# Replacements in a minibinder against a DUF2017 protein

The target is the DUF2017 domain-containing protein from Corynebacterium hadale.

Target sequence: MLSASDKNSVAGVSTESEPLADDVVSGPLPIYVSVPAGEYSSLLSADTETRADAMFDVMEEETYPVADIDKLHAATHRVLVELVGEDAATAIVYGGADLDPQQETDGLRGNDPGDVDKLSSLLADVDLGTLEDSLAVGELAGIYAAAAKRGDAIAVLMN

Starting binder sequence: SARELVEELARVIEEMDRERVLEVIERLMRELPGEFARRADVLKRRLIWRARRYGWRKDGYSLVFLNKIVEMGRRVVERAEAQ

Co-folded model of the target and the binder:
Amino acid sequence: MLSASDKNSVAGVSTESEPLADDVVSGPLPIYVSVPAGEYSSLLSADTETRADAMFDVMEEETYPVADIDKLHAATHRVLVELVGEDAATAIVYGGADLDPQQETDGLRGNDPGDVDKLSSLLADVDLGTLEDSLAVGELAGIYAAAAKRGDAIAVLMN
Amino acid sequence: SARELVEELARVIEEMDRERVLEVIERLMRELPGEFARRADVLKRRLIWRARRYGWRKDGYSLVFLNKIVEMGRRVVERAEAQ
């Protein structure tokens, strides 16, 4: 698949006649940060501004694993809604719990370790062979499986 | 002046030359210290982080951060001029 949406590639120049998930999609993209359970709990106890700043610093420094699926998030979400249901699909792609209810950021949501484990199991049951290669379901399954093995939470930062 | 720098930023964004855009932001942060400089620095750093992963380019993501800085600057300048 164009799983990585080559950011340096020019192969897609002018060939995209339907900019559904690419150049016309403006705004931040979901960035997945695998956060140790203890640190995630500490972030939840901080006030909203402190929590947001700390999470972006963690992302920026890449202290913990950081991943993304580039511009594929909307299309992948739509397919996942059909496969695992809307609530699980939203938790997987955009995060379940709202960590920024005062909207201090463009989006900061999270899945605690228990939710990561459940979401990883749901993704493991998806038959990837039936899916178009352009979707990032396999990439998300890898992200969630790795976090589940570590016992991590996943924070989803729109950046 | 701060107003001139804000409008220069709006202009240089059209070309998206990395050095020019960052230079104007840095100069504007020196002209408008305090909350503007703090918030602009955060937006600038997040934009630079994204550029490392996706490249420095004129796209919807980059423009969100840059336009926020321009609008914040315009608001601060307008408030100061209104006394």
């Amino acid at each position: 698949m164009l799983s990585a949406s080559d950011k340096n590639s020019v192969a897609g120049v002018s060939t995209e006649s339907e900019p559904l998930a690419d150049d016309v999609v403006s705004g931040p993209l979901p960035i997945y940060v695998s956060v140790p359970a203890g640190e995630y709990s500490s972030l939840l106890s901080a006030d909203t501004e402190t929590r947001a700043d700390a999470m972006f610093d963690v992302m920026e420094e890449e202290t913990y694993p950081v991943a993304d699926i580039d511009k594929l998030h909307a299309a992948t979400h739509r397919v996942l809604v059909e496969l695992v249901g809307e609530d699980a699909a939203t938790a997987i792609v955009y995060g379940g719990a709202d960590l920024d209810p005062q909207q201090e950021t463009d989006g900061l949501r999270g899945n605690d370790p228990g939710d990561v484990d459940k979401l990883s199991s749901l993704l493991a049951d998806v038959d990837l062979g039936t899916l178009e290669d352009s979707l990032a379901v396999g990439e998300l399954a890898g992200i969630y499986a790795a976090a589940a093995k570590r016992g991590d939470a996943i924070a989803v930062l729109m950046n | 002046s701060a107003r001139e720098l804000v409008e220069e930023l709006a202009r240089v964004i059209e070309e998206m030359d990395r050095e020019r855009v960052l230079e104007v932001i840095e100069r504007l942060m020196r002209e408008l210290p305090g909350e503007f400089a703090r918030r602009a620095d955060v937006l600038k750093r997040r934009l630079i982080w994204r550029a490392r992963r996706y490249g420095w380019r004129k796209d919807g993501y980059s423009l969100v951060f840059l336009n926020k800085i321009v609008e914040m600057g315009r608001r601060v300048v307008e408030r100061a001029e209104a006394q």

All structures and binding effects here are computed predictions, not measurements.

## R to M at position 46, R to Q at 53

Does changing the binder's R to M at position 46 and R to Q at 53 improve recognition of the target?

No, predicted recognition worsens, so the starting design stays. In the binder's third helix, R46 rests against target F56, and R53 forms a salt bridge with target D68. Neutral Q cannot keep that charge pairing, which may contribute. The variant has no reliably modelled pose, so its contacts are unknown.

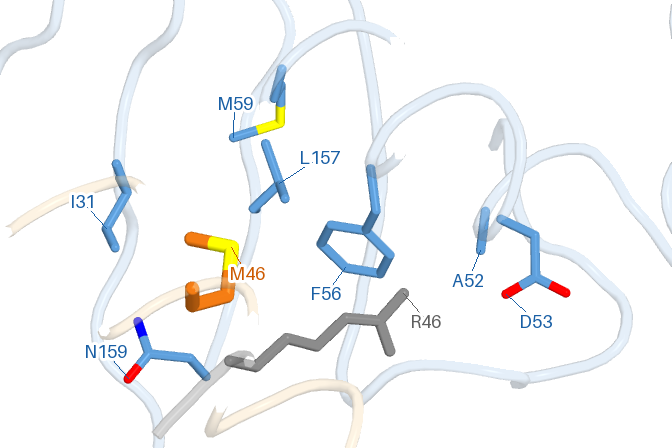
R to M at position 46 near target F56 and N159, with the old side chain gray, the new one orange and target residues blue. Each close-up shows one of several predicted models, with close polar atoms joined by dashes; the description keeps to bonds found in a majority of the models.

## R to L at position 46, Y to H at 54

Could R to L at position 46 with Y to H at 54 give the binder a tighter hold?

No, a looser hold is predicted. Binder Y54, also in the third helix, lies against target D68 and hydrogen-bonds to it. The shorter H may not reach, and L46 may fit target F56 differently, but no dependable complex shows either effect.

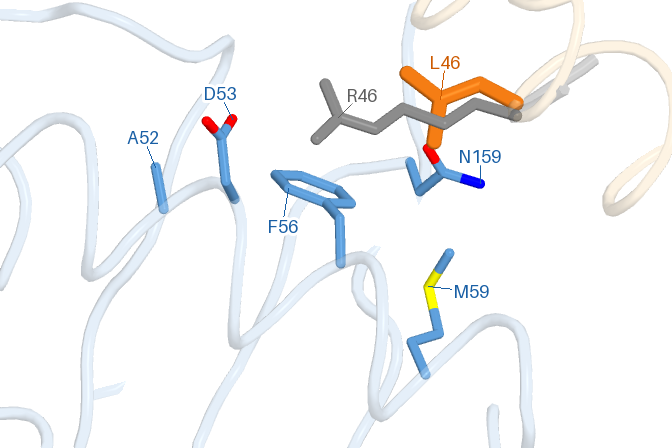
R to L at position 46, overlaid on the earlier pose near target D53 and F56.

## R to I at position 46, R to N at 57

Is R to I at position 46 with R to N at 57 enhancing, neutral or detrimental for affinity?

Detrimental, in the prediction, and the binder's placement becomes uncertain. Its loop residue R57 has no stable target contact to lose, so suspicion falls on branched I46, which may sit less easily against target F56 than flexible R does.

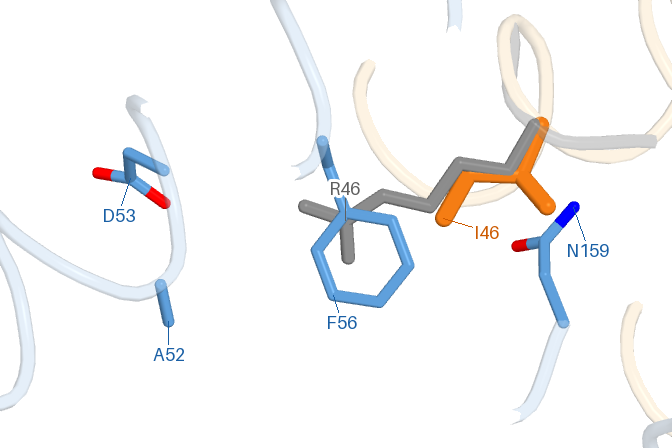
R to I at position 46, overlaid on the earlier pose near target A52 and F56.

## W to R at position 49, Y to F at 54

Suppose W to R at position 49 and Y to F at 54 were present. Would this be a poorer binder?

Yes, it is predicted to be poorer, with no clear docking position. Binder W49, in the third helix, nestles against target I31, M59, E60 and V66, and hydrogen-bonds to E62 and the M59 backbone. R probably cannot replace that broad ring. F54 also lacks the hydroxyl that bonds to target D68.

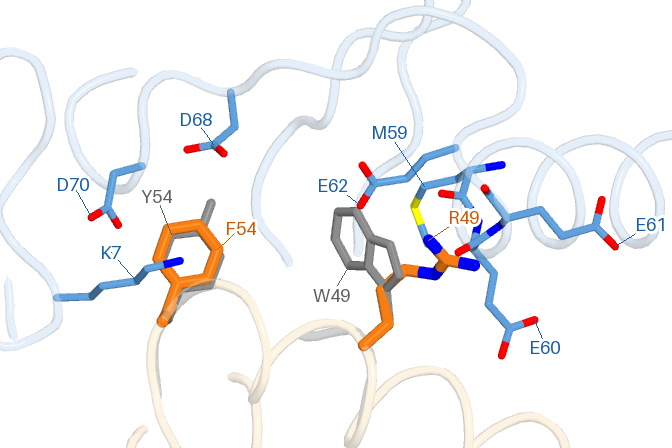
W to R at position 49 and Y to F at 54, overlaid on the earlier pose near target M59, E60 and D68.

## R to Y at position 46, R to H at 53

Does R to Y at position 46 with R to H at 53 confer improved recognition?

No, computed recognition worsens. Y could in principle stack on target F56, but no trustworthy pose supports this. H is shorter than R and mostly uncharged, so it probably gives up the salt bridge to target D68.

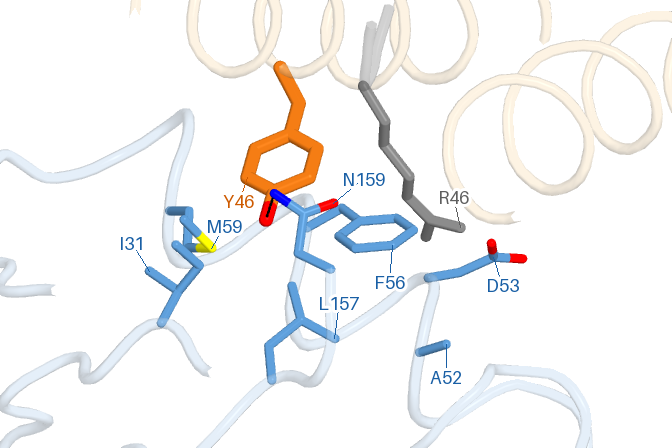
R to Y at position 46 near target I31, F56 and M59.

## W to N at position 49, R to W at 57

Could W to N at position 49 with R to W at 57 tighten the hold?

No, the modelled hold is looser, and the new contacts cannot be assigned. Small, polar N probably leaves the patch around target M59 uncovered, and a W in the binder's loop does not appear to compensate.

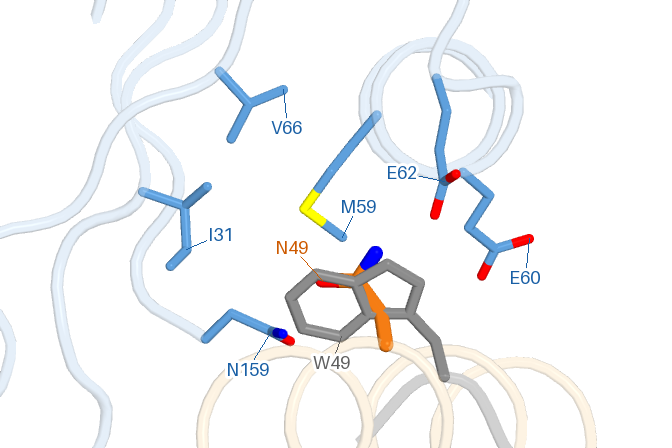
W to N at position 49 near target I31, M59 and V66.

## R to H at position 50, R to E at 53

How does R to H at position 50 with R to E at 53 rate for affinity: enhancing, neutral or detrimental?

Detrimental, as computed. Binder R50 only grazes target L29 and N159, whereas R53 pairs with target D68. E would put a negative charge beside that acid, so repulsion is plausible, though the variant's pose is unresolved.

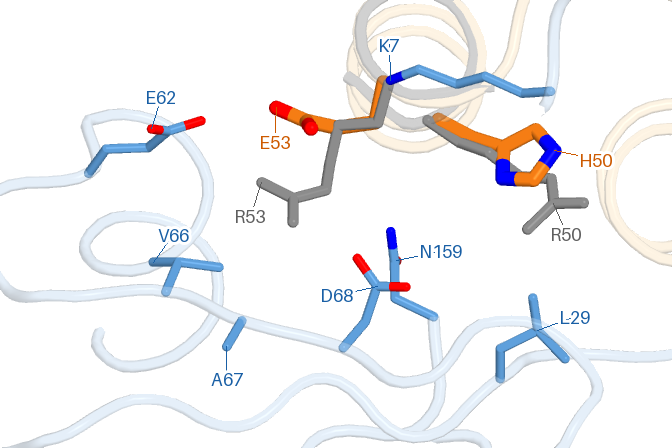
R to H at position 50 and R to E at 53, overlaid on the earlier pose near target L29, D68 and N159.

## R to I at position 46, R to H at 50

With R to I at position 46 and R to H at 50, would the binder become poorer?

Yes, poorer binding is expected, and the starting design remains the best design so far. The original side chains meet target F56 and lightly brush L29 and N159; the new ones cannot be placed reliably. Losing positive charge against an acidic target may matter.

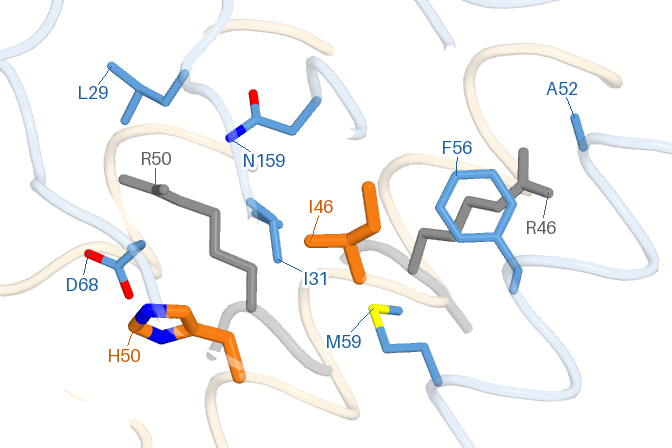
R to I at position 46 and R to H at 50 near target L29, F56 and N159.

## G to S at position 60, K to Q at 68

Does G to S at position 60 with K to Q at 68 improve recognition?

Yes, predicted recognition improves, and both fourth-helix replacements carry forward. Binder G60 hardly reaches target S26 and G27, while S60 hydrogen-bonds to S26. Q68 gives up the salt bridge from K68 to target D106 and finds no lasting partner.

The binder shifts: its R46 backbone bonds to target N159, its D59 meets target S26, and its F65 eases off target N159. The gains seem to outweigh the losses, but neither replacement can be credited alone.

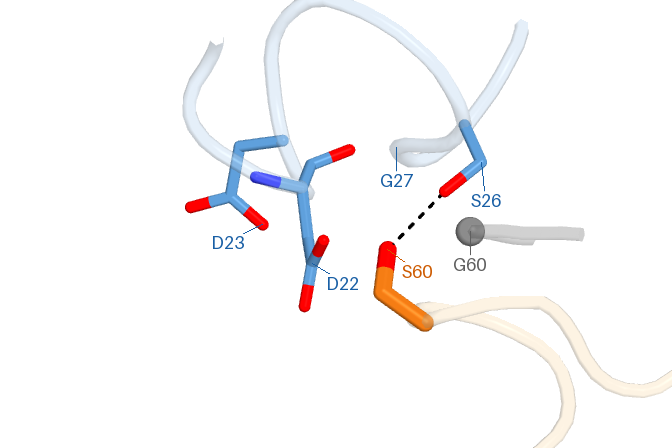
G to S at position 60 near target S26 and G27.

## Y to R at positions 54 and 61

Could Y to R at both positions 54 and 61 give a tighter hold?

No, the predicted hold is looser than that of the best design so far. Binder Y54 touches target L29 and D70 and bonds to D68; R54 instead forms salt bridges with both acids. Binder Y61 lies against target G27, P28, D106 and N159 and bonds to D106; R61 keeps G27 and P28 and pairs with D106.

As the pose shifts, binder W49 gains a hydrogen bond to target E62 but leaves F56. Binder V42 leaves target D53, and the binder's R46 backbone loses its bond to target N159. The added salt bridges apparently do not repay the lost fit.

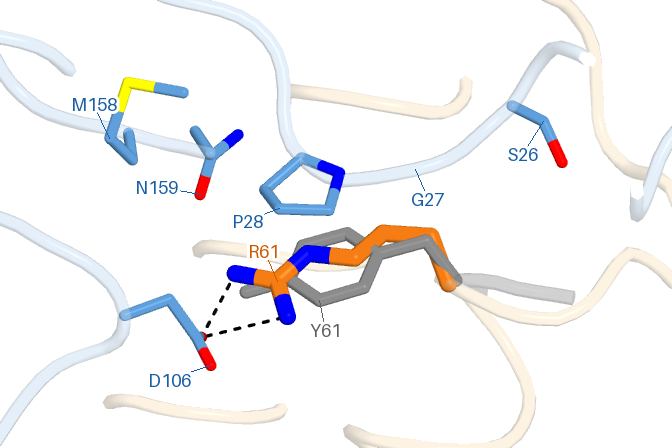
Y to R at position 61 near target G27, P28 and D106.

## R to Q at position 46, Y to F at 54

Is R to Q at position 46 with Y to F at 54 enhancing, neutral or detrimental?

Strongly enhancing for predicted affinity, and both replacements are kept. Like R46, Q46 rests on target F56 and bonds through its own backbone to N159. It trades other bonds to target M158 and N159 for contact with T105 and a hydrogen bond to the E104 backbone. Binder F54 retains target L29 but releases D68 and D70.

In the shifted pose, binder R38 bonds to the target's E49 backbone and pairs with E104. Binder V42 and D59 lose contact with target D53 and S26, respectively, and binder D41 approaches the like-charged target D53.

Q may suit this site because its amide offers a bond that M, L and I cannot, with less bulk than Y, though no step isolates it. The earlier setback involving F54 now looks more attributable to losing W49.

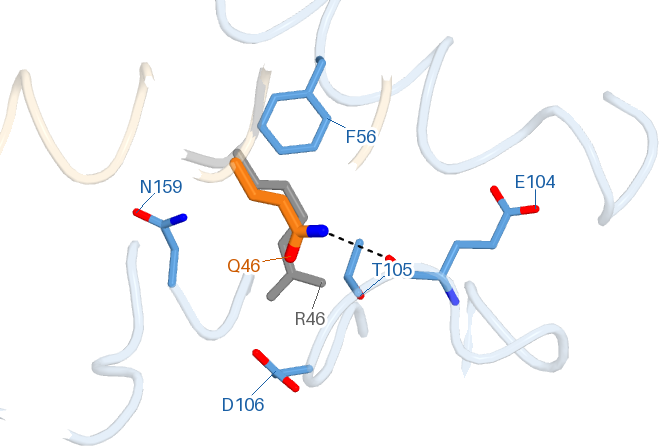
R to Q at position 46 near target F56, E104 and T105, with the old binder overlaid on the new pose.

## R to E at position 57, F to Y at 65

Suppose R to E at position 57 and F to Y at 65 were added. Would the binder be poorer?

No, it is predicted to be better, and becomes the best design so far. Binder F65 only skims target D106 and N159, while Y65, with its added hydroxyl, hydrogen-bonds to D106. Position 57 has no stable contact before or after, but the pose shifts, and binder K58 and S60 form backbone-to-backbone bonds with target V25. Either replacement may contribute.

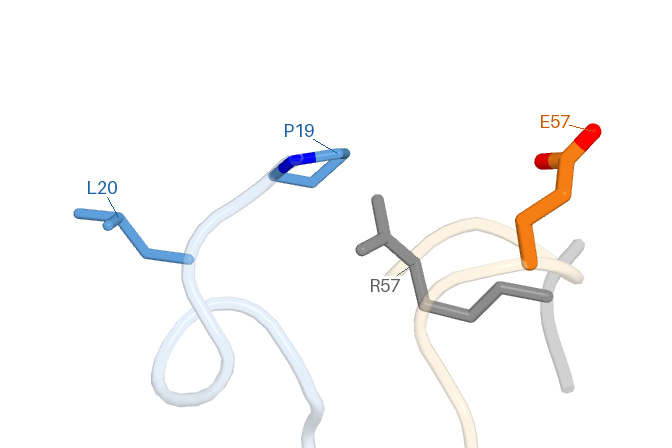
R to E at position 57, shown with target P19 and L20.

## R to W at position 45, S to A at 60

Does R to W at position 45 with S to A at 60 confer improved recognition?

No, predicted recognition worsens greatly, and no convincing pose emerges. Binder R45, in the third helix, lies on target F56 and forms salt bridges with D53, D57 and E60, which uncharged W cannot do. Binder S60 bonds to the target's V25 backbone, partly through a hydroxyl that A lacks. Both losses could matter.

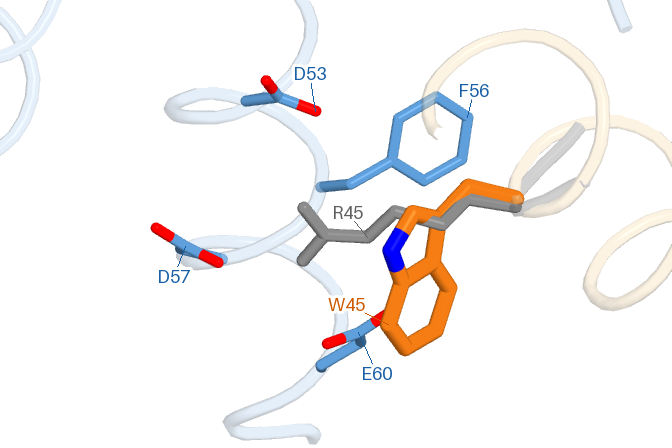
R to W at position 45, overlaid on the earlier pose near target D53, F56, D57 and E60.

## Q to N at position 46, R to E at 50

Could Q to N at position 46 with R to E at 50 tighten the hold?

No, a far looser hold is computed, with the new contacts uncertain. N is shorter than Q and may miss the target's E104 backbone. Binder R50 by now bonds to the backbones of target G27 and N159, and E cannot act as the same kind of hydrogen-bond donor.

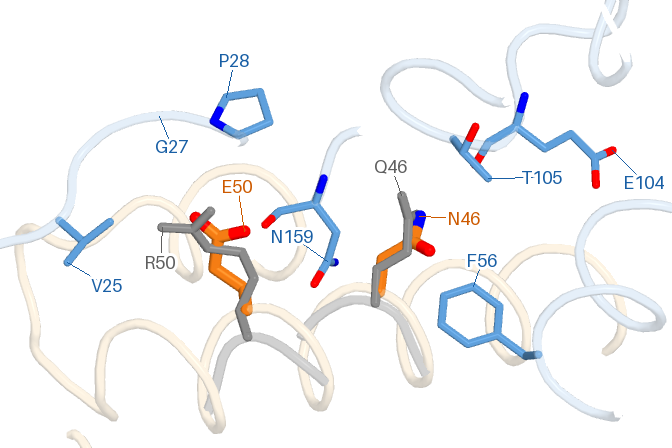
Q to N at position 46 and R to E at 50, overlaid on the earlier pose near target G27, E104 and N159.

## R to K at position 38, R to Q at 45

Is R to K at position 38 with R to Q at 45 enhancing, neutral or detrimental?

Strongly detrimental to predicted affinity, so neither is kept. K preserves the charge of binder R38 but may not span target E49 and E104, while Q45 cannot form salt bridges with target D53, D57 and E60. Without a reliable pose, both explanations remain inferences.

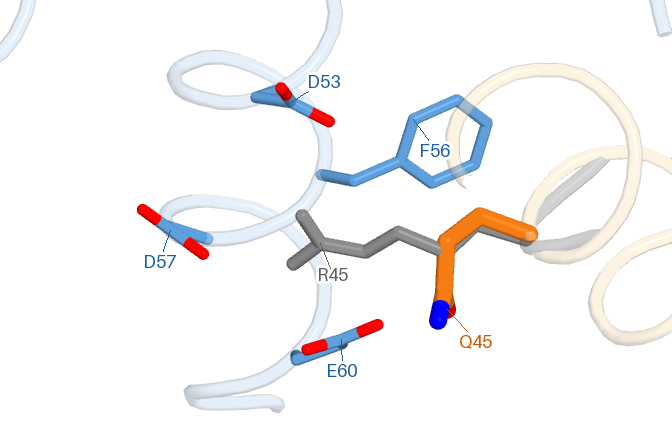
R to Q at position 45, overlaid on the earlier pose near target D53, D57 and E60.

## The final design

The best design overall carries Q46, F54, E57, S60, Y65 and Q68. It is predicted to bind far better than the start, with a confidently modelled interface.

Final binder sequence: SARELVEELARVIEEMDRERVLEVIERLMRELPGEFARRADVLKRQLIWRARRFGWEKDSYSLVYLNQIVEMGRRVVERAEAQ

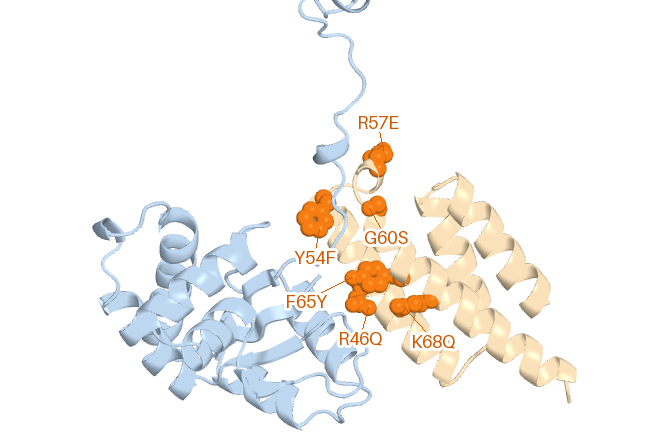
The final complex, with the target pale blue, the binder pale orange and side chains that differ from the start as orange spheres.

What does this target want from a binder?

Along the binder's third helix, the predictions favor long, positive side chains facing acids: R38 at target E104, R45 at target D53, D57 and E60, and R53 at target D68. Among them, binder Q46 and R50 donate hydrogen bonds to the target backbone. Aromatic W49 covers target F56, M59 and E60, and binder F54 covers target V25 and L29.

In the fourth helix, they favor small, polar S60 beside the target's V25 backbone, with binder Y61 and Y65 offering hydroxyls to target D106.

The predictions disfavor removing the ring at binder position 49, removing the positive charge at 45, 50 or 53, or trading the rings at 54 and 61 for salt bridges. Because every step pairs two replacements, these preferences for individual positions are inferred.